# A minibinder against the type VI secretion tube protein Hcp

The binder covers a patch of strands, a neighbouring loop and a short acidic helix on Hcp, the type VI secretion system tube protein from Acanthopleuribacteraceae. It is 91 residues long and meets this surface with its first and third helices. All structures here are generated by models, and every effect on binding is predicted from them rather than measured.

Target sequence: MTNYAYIECPIAGESPDAGFEGQIRVHEMSVSSALPVSELDNNIKGRRTRQPFIFRSETGKHTPGFYQHLFNNLEMADLTVHMVKPDIKGDQFEYFTIKFKELKVIKVGTYKMHVHAPHSGNYVDEDEISLVYGEVTYCYNEDGIEVMDRHDNK

Starting binder: HSEIVSEANRLLLKLKSERTKAAQAGKEGVDPELLKEFQSALRKAIAEARRTRDKDLQKNIRAKMAVVRFSGGKYDPELEEEFAELVEELQ

Computed backbone of the complex, before any changes:
Amino acid sequence: MTNYAYIECPIAGESPDAGFEGQIRVHEMSVSSALPVSELDNNIKGRRTRQPFIFRSETGKHTPGFYQHLFNNLEMADLTVHMVKPDIKGDQFEYFTIKFKELKVIKVGTYKMHVHAPHSGNYVDEDEISLVYGEVTYCYNEDGIEVMDRHDNK
Amino acid sequence: HSEIVSEANRLLLKLKSERTKAAQAGKEGVDPELLKEFQSALRKAIAEARRTRDKDLQKNIRAKMAVVRFSGGKYDPELEEEFAELVEELQ
């Protein structure tokens, strides 16, 4: 059983998975925030920085839409990441949700796997897509814990 | 017991699938008939968690409720009250 994450956004994907039909299956993703620290004295020396949301997914139905957003500098209102894992009985359990608002696509890369590479059957053509965002909310669903951050917070 | 949780999960997945179709058609919110069925299943799960004092079931219910809220679902105030009472009882 593969523990995908799923992206729900205005651009339709191809997920066949129950409860996530038409969403984008995520193979790999990252999002992070950090405080800048001076190497000289370990003091915090500025505002926190947020890294772009970056994900990798199979090249497919959604790919041209992300390029269009990039080319035309379109704003995407909302994008939600659904992170699931199986519970003890094997049922899908969405334990963590990340909700982004006011997004812009800043990078789309498409990578064709070498057709003669050994064991290439374990790999598919993939995109790597990067977005910046004005707002992010992190949710740990079973305990009802939510933390939100906005780009323009001081 | 496990049948109650499985039915709530089945309805959750169906509700999420229909939500995605509706969003692709430019519609807001969740299917009201499915939301009604889902809320009925949640009430049974809340009653079971209360009867058995099962905190893990309470957390499972909370997670399911949160997922539908993120999709634009709005629960009956009575259901919200029932869940809040369960939380207070099991603290």

Binder helix 1 lies along the target loop around G19, while helix 3 crosses the strands near target E94 and reaches the acidic pair E142 and D143. All substitutions are in the binder. Each design is made from, and compared with, the parent sequence, meaning the best one so far.

## The middle of helix 3 and its flanks

The first design combines A63W and Y75F. A63 rests against target F93, N141 and E142, while Y75 sits in a loop with no lasting target contact. Computed binding goes up, and both substitutions are kept. W63 lies against target F93, E94 and N141, and F75 stays out of the interface. The broad indole ring probably covers this surface better than a methyl group, though the pair does not separate the two effects.

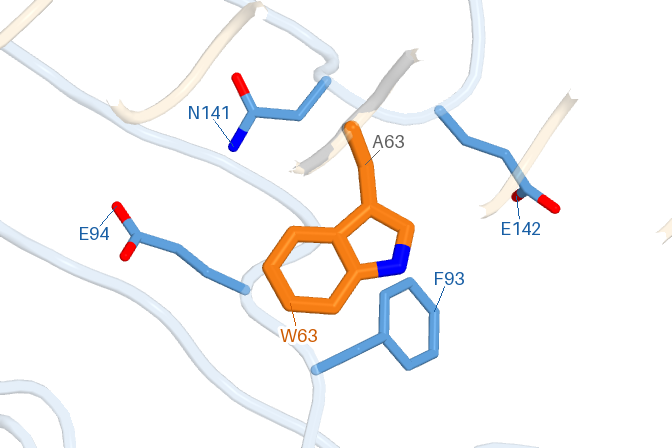
A63W beside target F93, E94, N141 and E142, with the old side chain gray, the new one orange and target residues blue. Throughout, dashed lines are the polar contacts of just the one model drawn; the text goes by what most predictions agree on, which may be fewer bonds.

V67L lengthens a helix 3 side chain that touches target E94. Predicted affinity is far lower, and the binder cannot be placed reliably. The site may lack room for anything longer than valine.

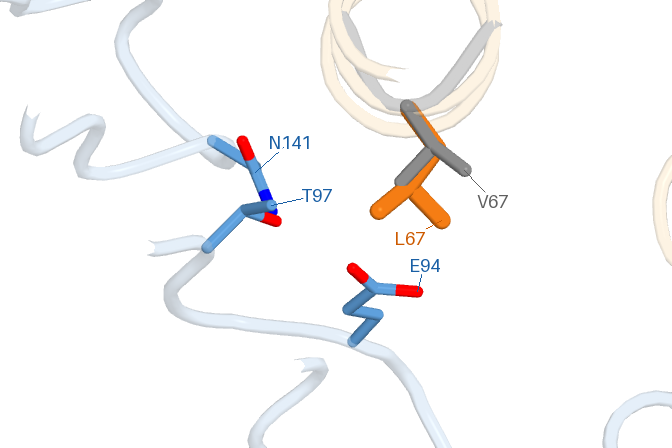
V67L laid onto the earlier pose, with target E94, T97 and N141.

L13E and F70A come together. L13 on helix 1 only grazes target A18 and G19, whereas F70 on helix 3 spreads over T97, K99, T137, C139 and E146. The design scores below the parent sequence. E13 hydrogen-bonds to the target G19 backbone, but A70 retains only the T97 contact and a backbone hydrogen bond to K99. Losing the ring is the likelier cost, although neither change is tested alone.

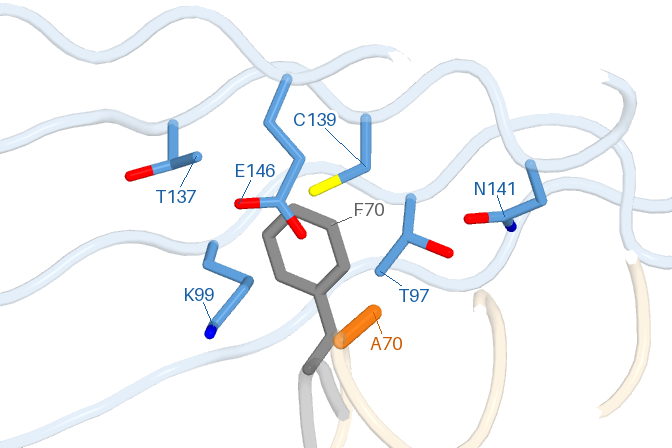
F70A with target T97, K99, T137, C139, N141 and E146.

## Charged contacts on both helices

K16R alters a helix 1 lysine that lies against target G19 and F20 and forms a salt bridge with E94. The modelled interface improves, and R16 joins the parent sequence. Arginine keeps those contacts and adds a hydrogen bond to target Q92. That bond does not persist in later models, so the benefit may lie in how the flat guanidinium group meets E94.

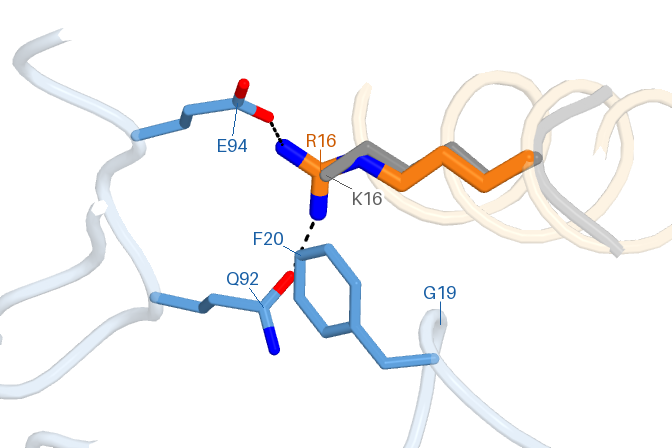
K16R among target G19, F20, Q92 and E94.

The next design pairs K59Y with W63H on helix 3. K59 touches target E142 and pairs with the charge of D143, and W63 covers Q92, F93, E94 and N141. Computed binding goes down sharply, leaving no dependable model of the complex. Removing a positive charge and shrinking the ring could both contribute.

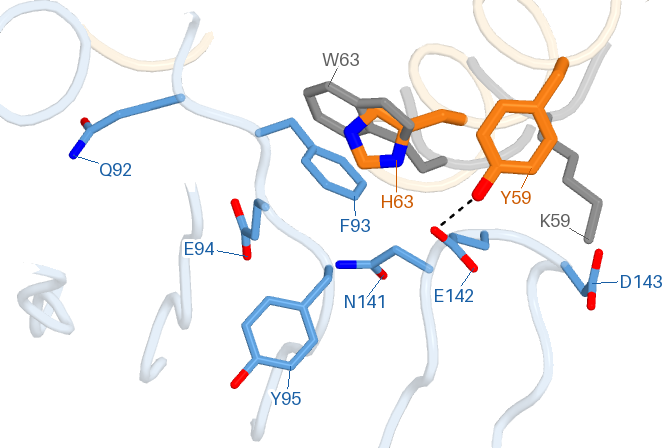
K59Y and W63H near target F93, E94, N141, E142 and D143.

## Helix 1 along the target loop

A23L enlarges a helix 1 residue whose only partner is target E8. The result is a better predicted binder and becomes the parent sequence. Leucine reaches target C9 and P10 as well, and binder S17, T20 and Q24 gain hydrogen bonds to target E21, E8 and the C9 backbone, respectively. The extra nonpolar contact seems to settle the helix against the loop.

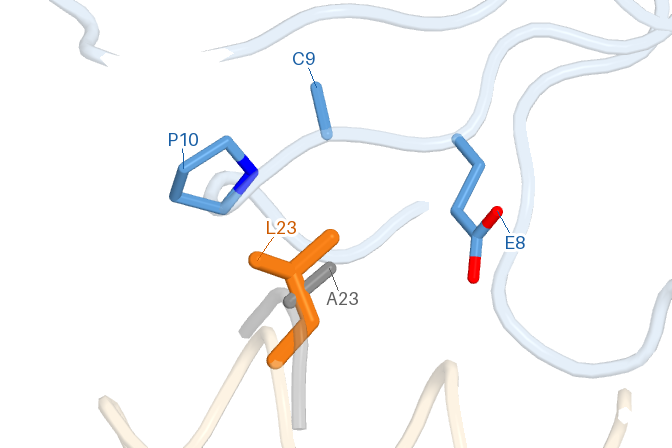
A23L against target E8, C9 and P10.

L23P puts proline in place of that leucine, which spans target E8, C9 and P10. The design scores far below the parent sequence, and its placement is uncertain. Proline lacks the backbone NH used in helical hydrogen bonding and probably distorts helix 1.

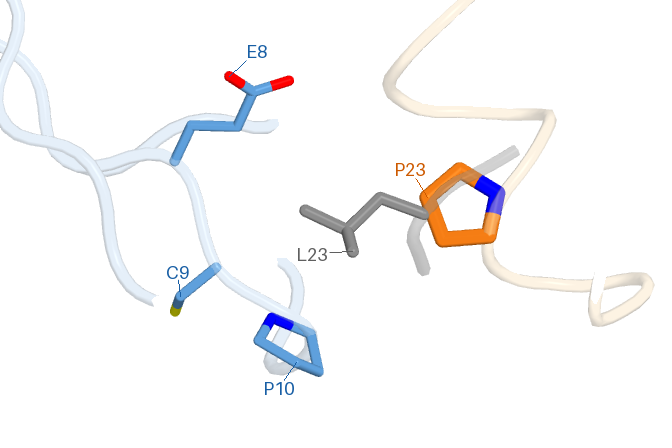
L23P laid onto the earlier pose, with target E8, C9 and P10.

S17N and T20N replace two hydroxyl side chains on helix 1. S17 hydrogen-bonds to target E21, and T20 to E8 and Q23. Predicted affinity is much lower, and no convincing bound arrangement emerges. Asparagine can also form hydrogen bonds, but its longer amide may not fit at one or both sites.

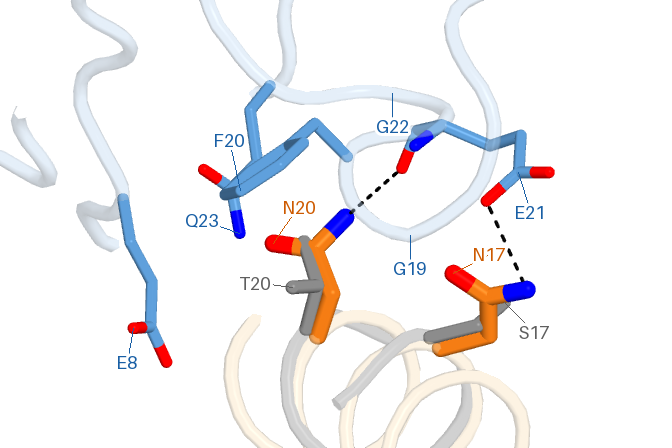
S17N and T20N with target E8, E21, Q23 and nearby loop residues.

## Around target E94 and N141

V67K introduces a positive charge where valine rests on target E94. The modelled interface deteriorates badly. Lysine does form a salt bridge with E94 and a hydrogen bond to T97, but binder L13 and S17 lose their hold on the target loop. Together with V67L, this suggests that a longer side chain disturbs the fit, even when its charge is complementary.

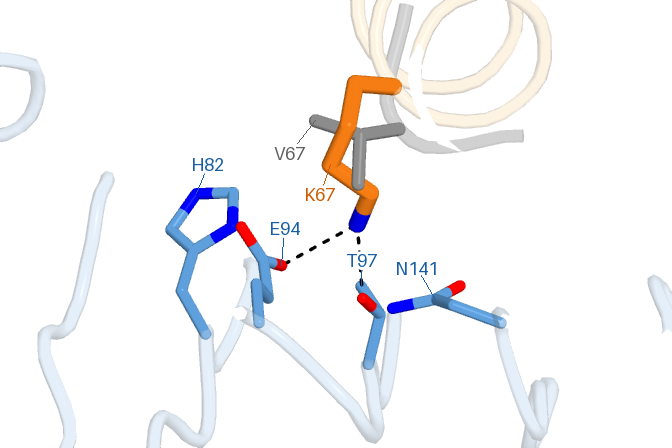
V67K with target H82, E94, T97 and N141.

R16N is combined with A66L on helix 3. R16 contacts target G19, F20 and E94, and A66 touches N141. This is a poorer predicted binder. N16 reaches only G19, L66 finds no new partner, and binder K59 loses its salt bridge to target D143. The short, neutral asparagine is a plausible cause, but leucine may share responsibility.

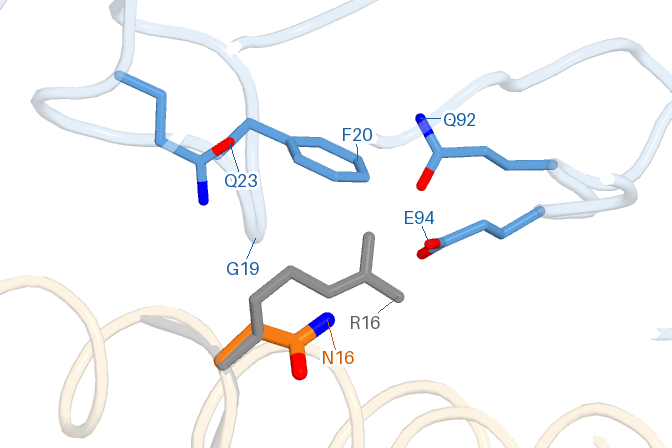
R16N with target G19, F20, Q23, Q92 and E94.

W63V swaps the ring lying over target F93, E94 and N141 for a small branched group. Computed binding goes down. Valine touches the same residues plus E142, but binder L23, R62 and F70 each lose a partner. This single change supports a role for tryptophan in the first design's gain, presumably through its broad, flat face.

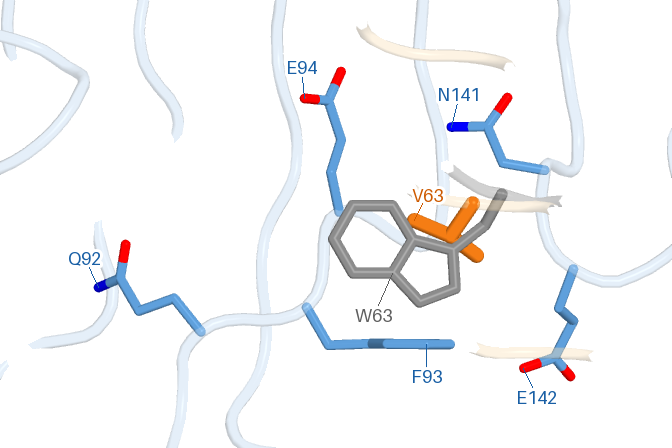
W63V beside target Q92, F93, E94, N141 and E142.

R16N and V67K together change two residues that meet target E94, one by charge and one by packing. The design scores far below the parent sequence. K67 takes over the salt bridge and hydrogen-bonds to target H82, while N16 touches only G19. Binder K59 and F70 lose their polar links to target D143 and K99. A charge at 67 apparently cannot stand in for one at 16.

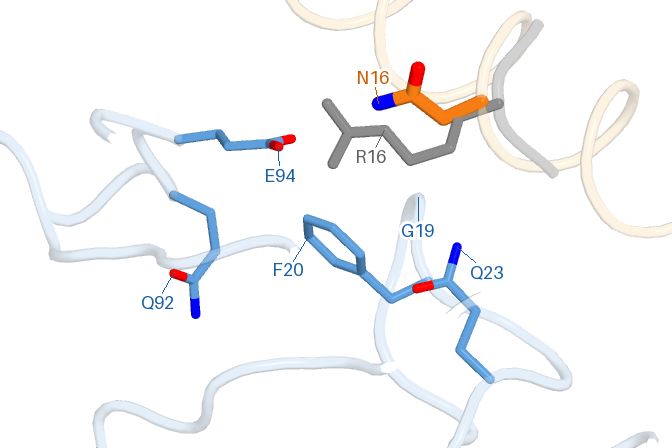
R16N shown with target G19, F20, Q92 and E94.

W63I places isoleucine where tryptophan meets target F93, E94 and N141. Predicted affinity is far lower. I63 contacts F93, N141 and E142 but misses E94, and binder K59 loses its salt bridge. Hydrophobicity alone seems insufficient here, since neither branched residue replaces the indole.

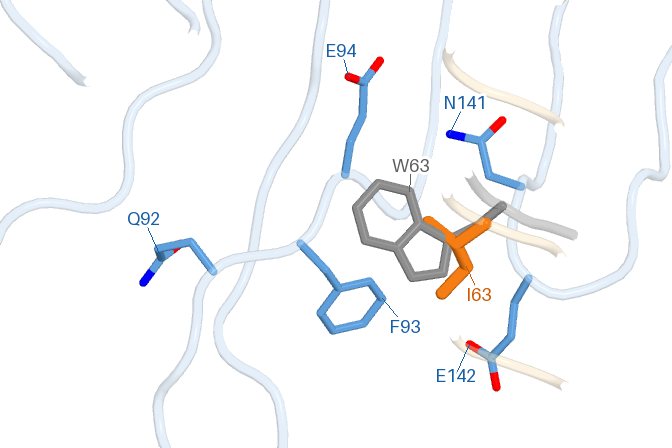
W63I beside target Q92, F93, E94, N141 and E142.

## Packing near target C9 and C139

L23M exchanges the leucine on target E8, C9 and P10 for a more flexible chain. Computed binding is essentially unchanged, so leucine stays. Methionine keeps these partners and also reaches target D78, which appears to add little.

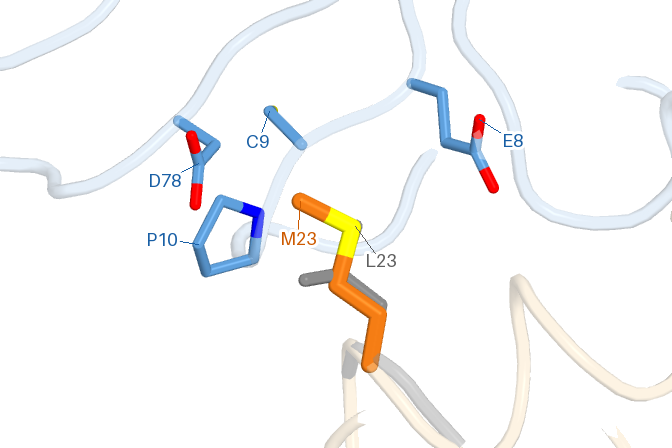
L23M with target E8, C9, P10 and D78.

A66I adds bulk where alanine touches only target N141. The modelled interface improves, and I66 is carried forward. Isoleucine holds N141 and extends to target C139, probably filling nonpolar space that alanine leaves open. Leucine does not make that contact in the earlier design, although R16N complicates the comparison.

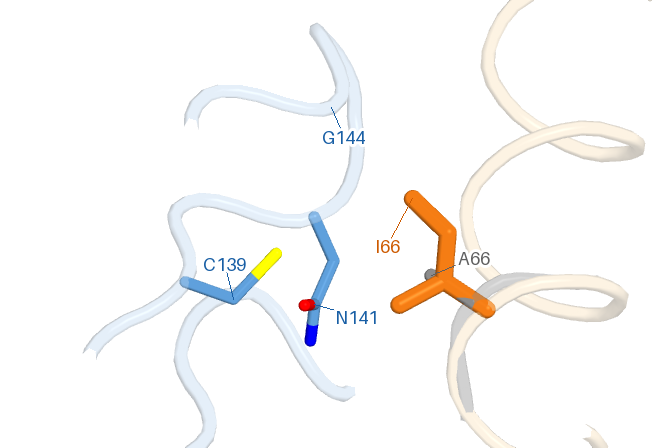
A66I against target C139, N141 and G144.

## The rim of the interface

K59Q removes the charge from the lysine that leans on target E142 and pairs with D143. It gives a much poorer predicted binder. Glutamine still touches E142, but the salt bridge is gone and binder I66 slips off target C139. A positive charge beside the acidic helix appears important, which also fits the K59Y design.

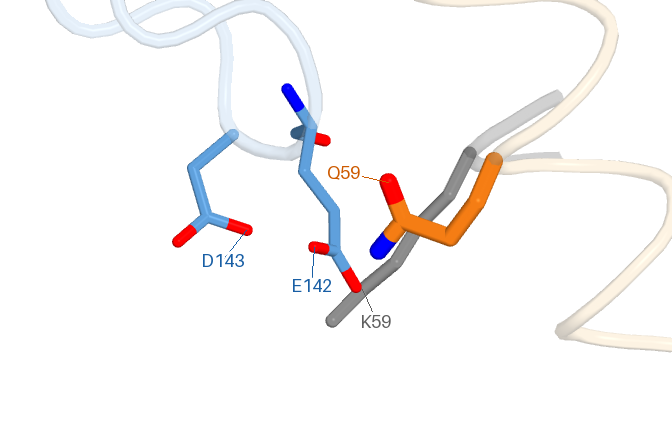
K59Q next to target E142 and D143.

L13R replaces the leucine lying against target A18 and G19. The design scores about level with the parent sequence, which keeps L13. Arginine touches the same residues, perhaps because its aliphatic stem serves as well as leucine does.

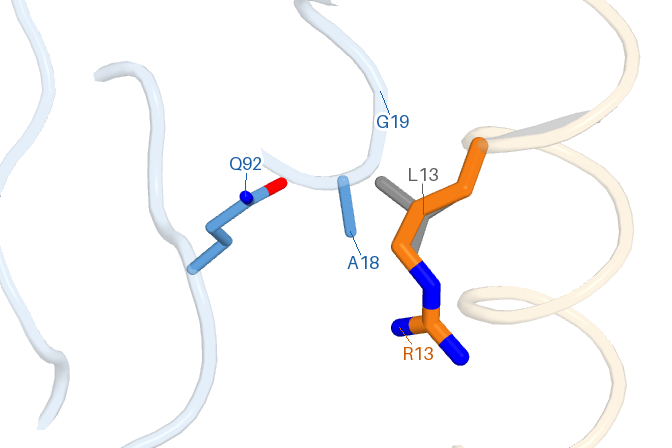
L13R with target A18, G19 and Q92.

L23W and F70D alter both helices. In the parent sequence L23 touches target E8 and C9, and F70 covers T97, K99, T137 and C139. Predicted affinity is lower. W23 adds target P10 and D78, while D70 forms a salt bridge with K99 but gives up the other strand contacts. As with F70A, the missing ring is the likely cost, though an effect of W23 cannot be excluded.

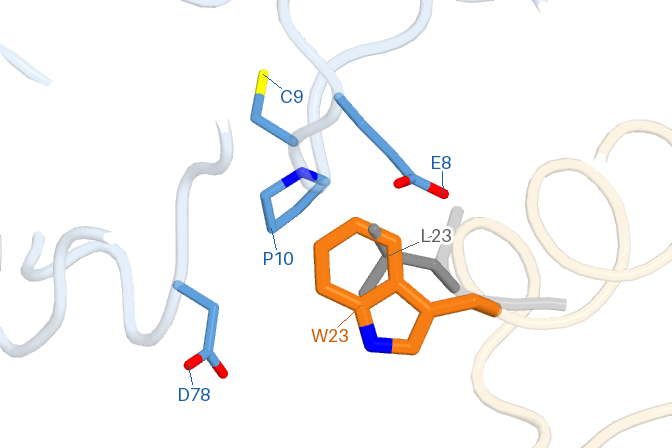
L23W with target E8, C9, P10 and D78.

## The whole interface

The best design carries K16R, A23L, A63W, A66I and Y75F. Its predicted affinity is far higher than that of the starting binder, and its interface is modelled with confidence.

Final binder: HSEIVSEANRLLLKLRSERTKALQAGKEGVDPELLKEFQSALRKAIAEARRTRDKDLQKNIRWKMIVVRFSGGKFDPELEEEFAELVEELQ

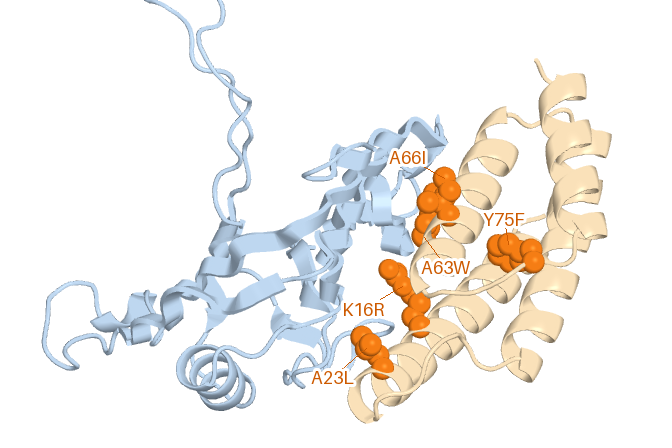
The final complex, with the target pale blue, the binder pale orange and side chains that differ from the start as orange spheres.

Against this face of Hcp, the predictions favor nonpolar packing flanked by well-placed positive charges. On binder helix 3, that means tryptophan at 63 over target F93 and E94, isoleucine at 66 against C139 and N141, a compact valine at 67 and probably an aromatic ring at 70. The favored charges are binder K59 beside target D143 and binder R16 beside target E94. Helix 1 does well with a medium-sized hydrophobic residue, leucine or methionine, at 23 and small hydroxyl side chains at 17 and 20, while position 13 accepts leucine or arginine.

The predictions argue against longer side chains at 67, smaller ones at 63, a neutral residue at 59 and proline at 23. They also caution against trading a close fit for a new salt bridge, since the designs with K67 or D70 form one and still have lower computed binding.